Designing a nanobody against a Bacteroidales PIN domain-containing protein

The target, a PIN domain-containing protein from Bacteroidales: MKNSYLLDTHILIWLLDDDDRLSKNIREDIDYFQHLYLVSVESLREIVILQSLNKLSFNRTLDDIVSGLQERMIDIIPTQTNHIRALKNLPVPKINGKTHEEPFDRLLIAQAIADKHILISSDAKFPFYKEYGLHLLVNEK

The starting nanobody, numbered sequentially along its chain: DVQLVESGGGLVQPGGSLRLSCAASESIFNLPVVAWYRQGPGEQRELVAVIRNDGRTYYADSVKGRFTISRDNAKNMVYLLMSNLRPEDTAVYYCNRGPRGPWGQGTQVTVSS

All structures and binding outcomes here come from computed models of the complex, and none was measured.

Round 1. The starting nanobody is the first template. Its P32 (CDR1) has no consistent target contact, Y58 (CDR2) rests against target F33, and P99 (CDR3) against target Y32 and Q34. Does P32L/Y58K/P99I strengthen or weaken the complex? It is predicted to strengthen it greatly, and the variant becomes the template. L32 reaches target H35 and L36, while K58 meets target M73 and hydrogen-bonds to the backbone of target E71. I99 lies against target E28 and Y32 and forms a backbone hydrogen bond with Q34, plausibly helped by the amide hydrogen that proline lacks. Binder R100 also gains a hydrogen bond to the backbone of target N25. No single substitution can take the credit.

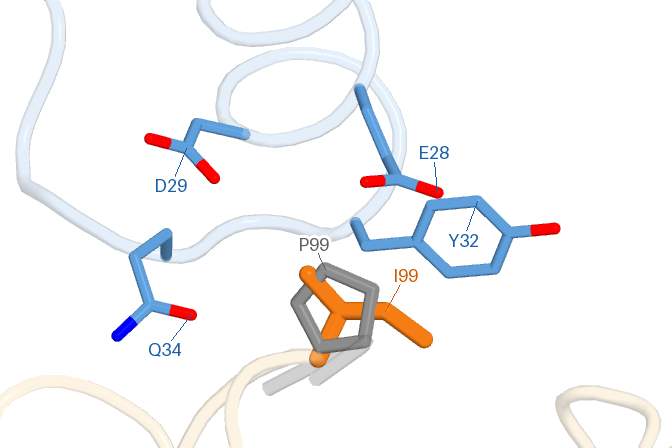
P99I near target E28, D29, Y32 and Q34, with the old side chain gray, the new one orange and target residues blue. Throughout, dashed lines are the polar contacts of just the one model drawn; only those that persist from model to model count as bonds in the text.

Round 2. Binder K58 hydrogen-bonds to the backbone of target E71 and leans on M73. Should K58T bind worse than the template? Yes, far worse by prediction, so K58 stays. The variant has no reliable modelled placement on the target. Threonine is probably too short for this position, since both tyrosine and lysine reach the target from it.

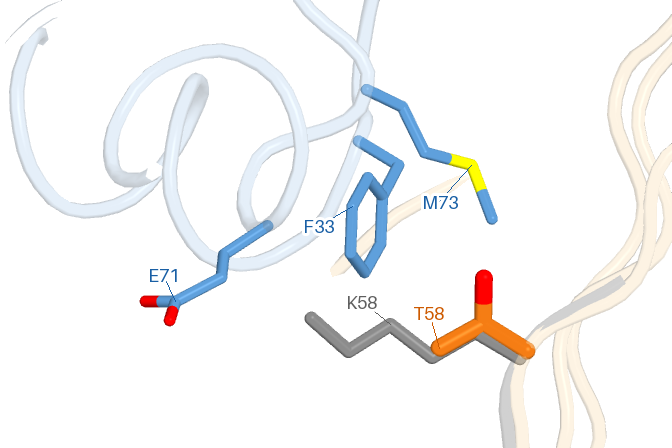
K58T laid onto the template's pose, with target F33, E71 and M73.

Round 3. Binder T57 (CDR2) only grazes target M73. Binder R100 (CDR3) forms salt bridges with target E28 and D29, hydrogen-bonds to the backbone of N25, and has both close contact and a backbone hydrogen bond with Q34. Can we make T57K/R100Y without losing binding? No, predicted binding drops sharply, and the template stands. No dependable complex emerges. Tyrosine cannot supply a positive charge to the acidic target helix, a likely cause, though T57K may contribute.

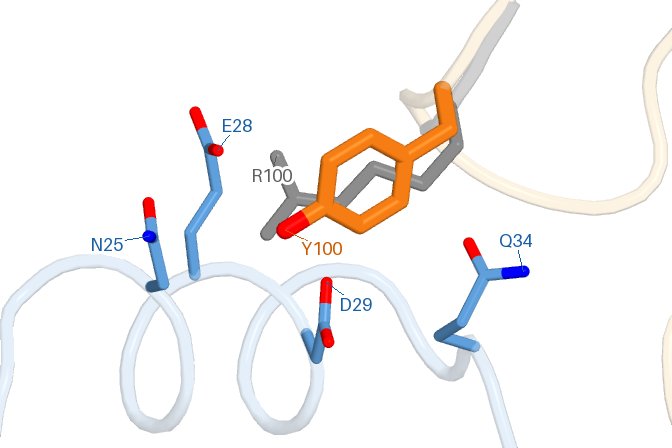
R100Y laid onto the template's pose, with target N25, E28, D29 and Q34.

Round 4. Binder R56 (CDR2) pairs with target D75, G98 (CDR3) brushes target Y32 and Q34, and R100 engages target N25, E28, D29 and Q34. Does R56N/G98S/R100A damage the interface? Yes, binding is expected to suffer badly, and the variant is dropped. Its position on the target is uncertain. Removing arginines that face acidic residues in separate parts of the site probably costs much of the electrostatic attraction, but the substitutions cannot be weighed individually.

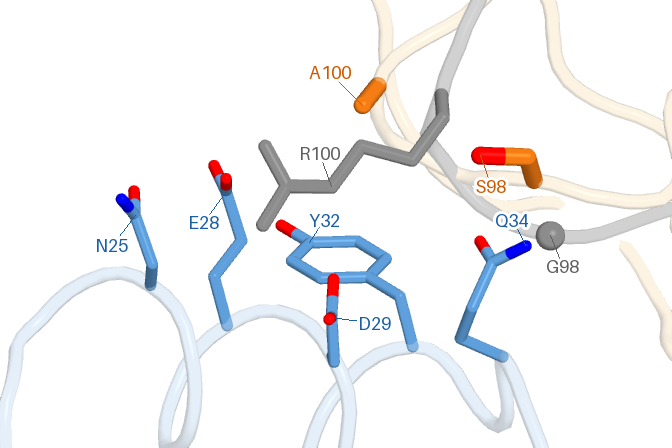
R100A and G98S laid onto the template's pose, with target N25, E28, D29, Y32 and Q34.

Round 5. Binder G98 makes only glancing contact with target Y32 and Q34. Does G98D make the complex stronger or weaker? Stronger, according to the prediction, and this becomes the template. D98 merely skims target Q34, while binder R52 and R100 lose their hydrogen bonds to the backbones of target M73 and N25, respectively. The contacts do not explain the gain. Replacing a flexible glycine might steady CDR3, but that is conjecture.

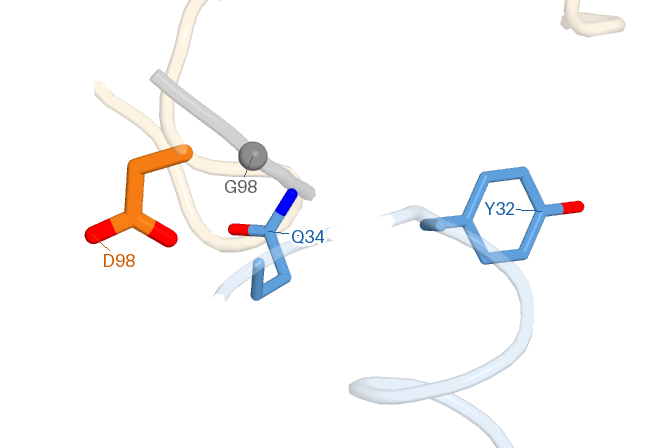
G98D with target Y32 and Q34.

Round 6. Binder V50 (CDR2) sits against target F33, while I99 fits against target E28, Y32 and Q34 and makes a backbone hydrogen bond with Q34. Should V50F/I99V bind worse than the template? Yes, the model puts it far lower, so neither substitution is kept. F50 touches target F33 and M73, and V99 retains isoleucine's partners. Binder R52 gives up its snug contact with target M73 but hydrogen-bonds to that residue's backbone and pairs with target D75, while binder R100 regains its bond to target N25. These contacts do not readily account for the loss. Phenylalanine may crowd its neighbours, or valine may fill its space less well.

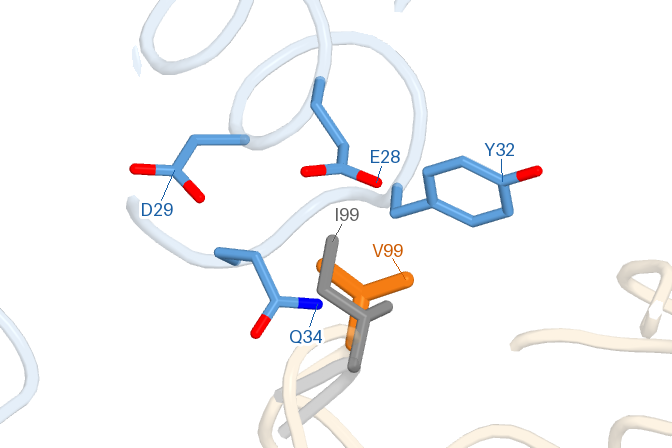
I99V with target E28, D29, Y32 and Q34.

Round 7. In the binder's CDR1, N30 just reaches target M1, and L32 nestles against target H35 and L36. Can we adopt N30F/L32M without giving up binding? No, predicted binding falls, and the template is unchanged. F30 still only grazes target M1. M32 keeps target L36 but loses H35, although binder R52 recovers its hydrogen bond to the backbone of target M73. Branched leucine may fit here better than flexible methionine, but an effect of N30F cannot be excluded.

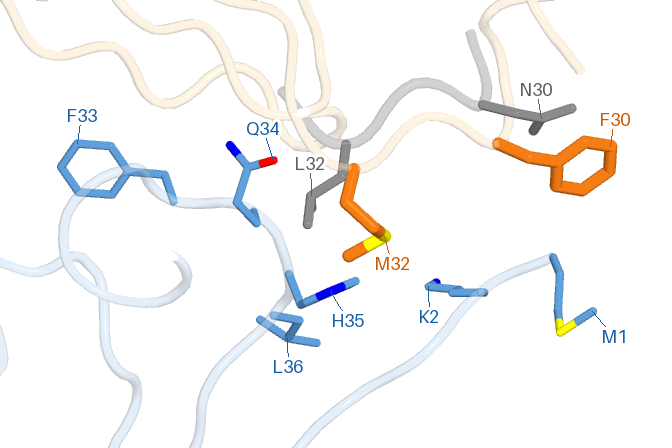
L32M and N30F with target M1, K2, F33, Q34, H35 and L36.

Round 8. Binder R52 (CDR2) lies along target M73, and R100 forms salt bridges with target E28 and D29. Does R52L/R100Q harm the interface? Yes, computed binding suffers heavily, and both arginines stay. The model cannot place the variant with confidence. Glutamine can donate hydrogen bonds but has no charge to offer the acidic helix, which may explain the loss, although the shorter leucine at 52 could also matter.

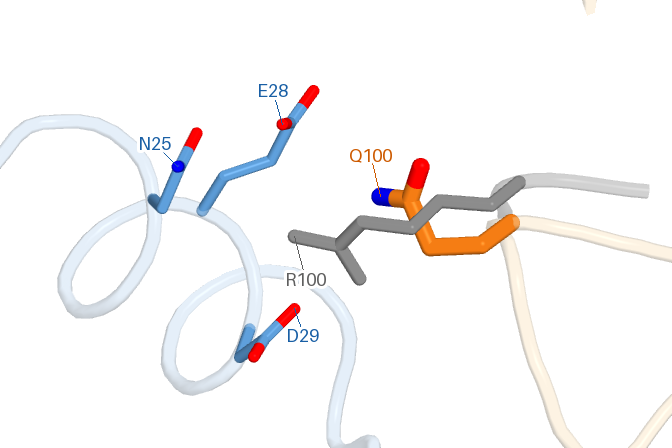
R100Q with target N25, E28 and D29.

Round 9. Binder V33 (CDR1) presses against target F33, and T57 has only slight contact with target M73. Does V33A/T57I strengthen or weaken binding? It strengthens predicted binding, and the variant takes over as the template. A33 now only brushes target F33, and I57 remains marginal to target M73. Elsewhere, binder R52 and R100 recover their hydrogen bonds to the backbones of target M73 and N25. A smaller residue at 33 may let the surfaces settle together, but either substitution could be responsible.

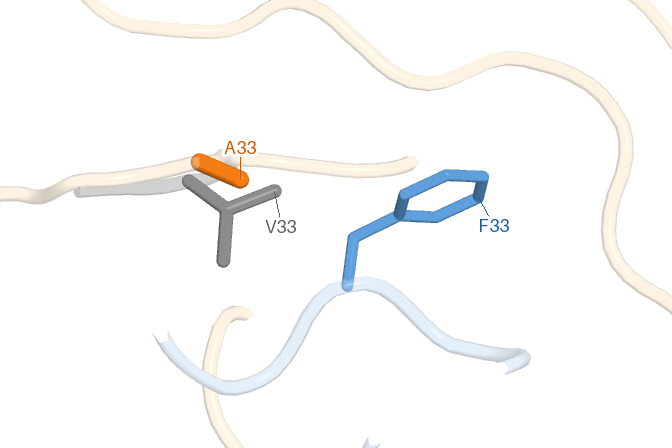
V33A with target F33.

Round 10. Binder R97 (CDR3) scarcely meets target Q34, whereas R100 pairs with target D29 and hydrogen-bonds to the backbone of N25. Is R97P/R100I likely to bind worse than the template? Yes, much worse in the prediction, so it is set aside. No trustworthy binding arrangement is found. Isoleucine can make neither of arginine's polar interactions, and proline may also distort the base of CDR3.

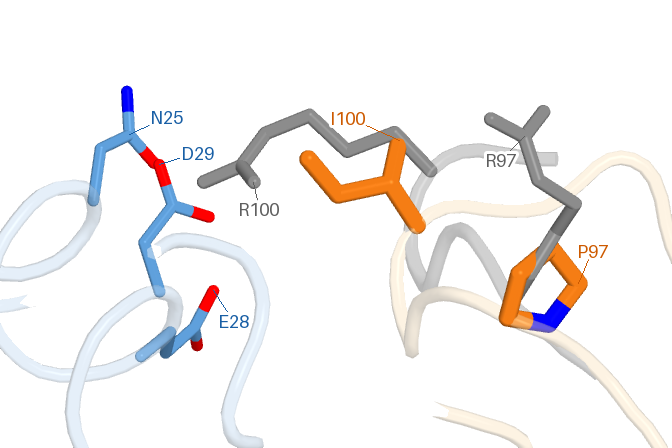
R100I and R97P laid onto the template's pose, with target N25, E28 and D29.

Round 11. Binder L32 contacts target H35 and L36, and A33 lightly touches target F33. Can we use L32M/A33L without sacrificing binding? No, a steep drop is predicted, and the template holds. M32 lies against target K2 instead of H35 and L36, while L33 bears on target F33. The larger residue at 33 may push CDR1 out of place, which would fit round 9. Methionine at 32 also appeared in the setback of round 7, however, so the blame cannot be divided.

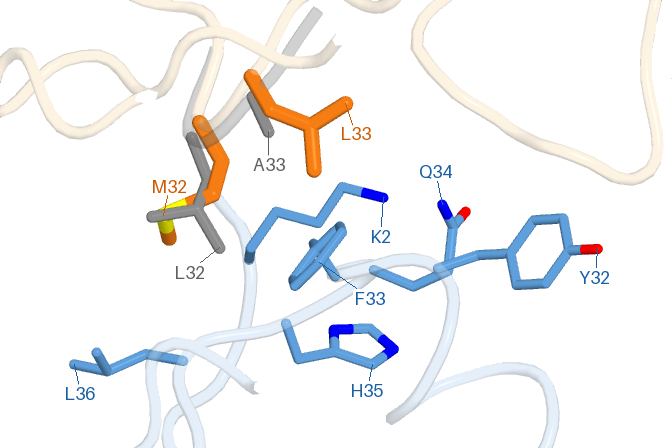
L32M and A33L with target K2, Y32, F33, Q34, H35 and L36.

Round 12. Binder I99 sits among target E28, Y32 and Q34, with a backbone hydrogen bond to Q34. Does I99A damage the interface? Yes, modelled binding is far weaker, so I99 remains. A99 retains only the contact with target Y32. Even the backbone hydrogen bond disappears, although alanine could chemically form it. This suggests that isoleucine's bulk both covers target surface and holds the loop in position.

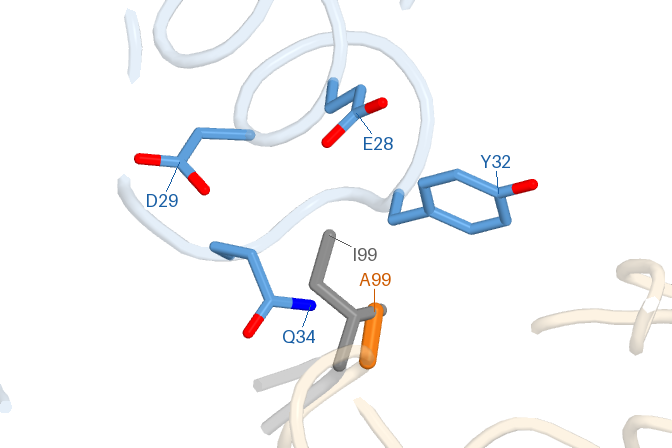
I99A with target E28, D29, Y32 and Q34.

Round 13. Binder R100 forms a salt bridge with target D29 and a hydrogen bond to the backbone of N25. Does R100N alone tighten or loosen the complex? It is predicted to loosen it greatly and is not carried forward. N100 makes only faint contact with target D29. This isolates the importance of arginine here: its length and positive charge together seem to be needed, consistent with the earlier variants carrying tyrosine, alanine, glutamine or isoleucine.

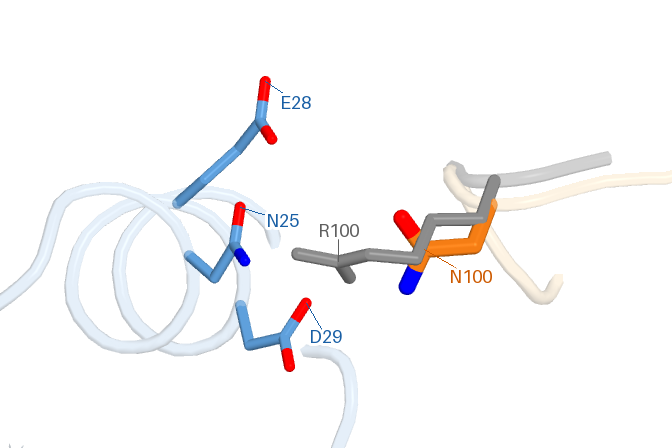
R100N with target N25, E28 and D29.

Round 14. Binder R52 rests on target M73 and hydrogen-bonds to its backbone, D98 skims target Q34, and R100 holds target N25 and D29. Should R52K/D98N/R100G bind worse than the template? Yes, it is expected to be far worse, and the template is retained. The model settles on no convincing complex. Given round 13, losing R100 could be enough, so this says little about whether lysine is tolerated at 52 or asparagine at 98.

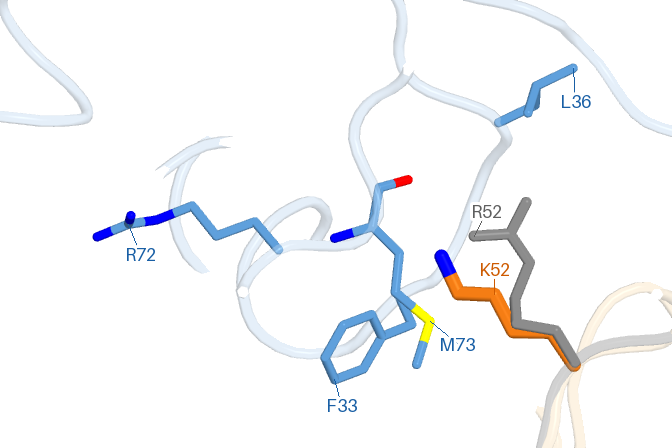
R52K laid onto the template's pose, with target F33, L36, R72 and M73.

Round 15. Binder I99 covers parts of target E28, Y32 and Q34, and its backbone hydrogen-bonds to Q34. Can we introduce I99T without losing binding? No, predicted binding falls a long way, and isoleucine is kept. The variant cannot be positioned reliably. Threonine shares isoleucine's branching but is smaller and polar. Taken with the alanine and valine variants, this suggests that the position needs a sizeable hydrophobic side chain.

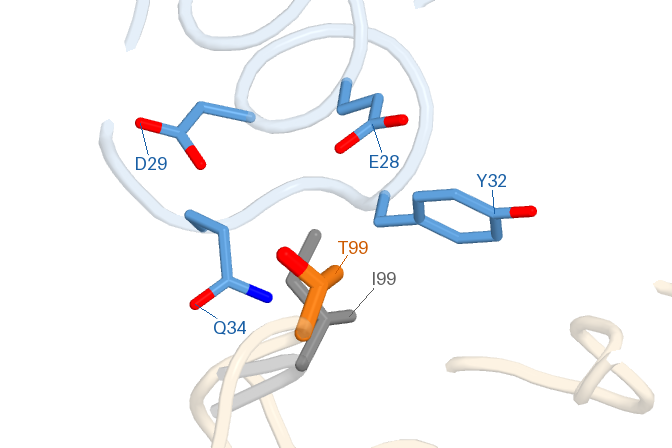
I99T with target E28, D29, Y32 and Q34.

The best design is the template from round 9, carrying P32L/V33A/T57I/Y58K/G98D/P99I. It has a confidently modelled interface and is predicted to bind far better than the starting nanobody.

Its sequence: DVQLVESGGGLVQPGGSLRLSCAASESIFNLLAVAWYRQGPGEQRELVAVIRNDGRIKYADSVKGRFTISRDNAKNMVYLLMSNLRPEDTAVYYCNRDIRGPWGQGTQVTVSS

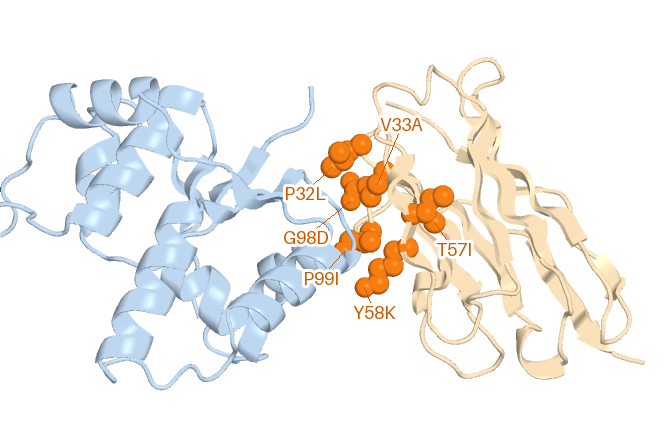
The whole final complex, with the target pale blue, the binder pale orange and side chains that differ from the start as orange spheres.

For this target, the predictions favor a hydrophobic centre flanked by long, positively charged side chains. Binder framework residues Y37 and L47 cover target Y32, while binder L47, V50 and K58 surround target F33. Single substitutions give the clearest support to three binder residues: hydrophobic I99 against target E28, Y32 and Q34; long, charged R100 reaching target D29 and the N25 backbone; and long K58 reaching the target E71 backbone. Aspartate is also preferred to glycine at binder position 98, for unclear reasons.

With less certainty, because they changed only alongside other positions, the predictions favor binder L32 against target H35 and L36, a small residue at binder position 33, and binder R52 and R56 beside target M73, with R56 pairing with target D75. Binder I57 is retained without separate evidence of benefit. The models argue against replacing R100, shortening K58, or putting a small or polar residue at 99, and more tentatively against methionine at 32 or added bulk at 33 and 50.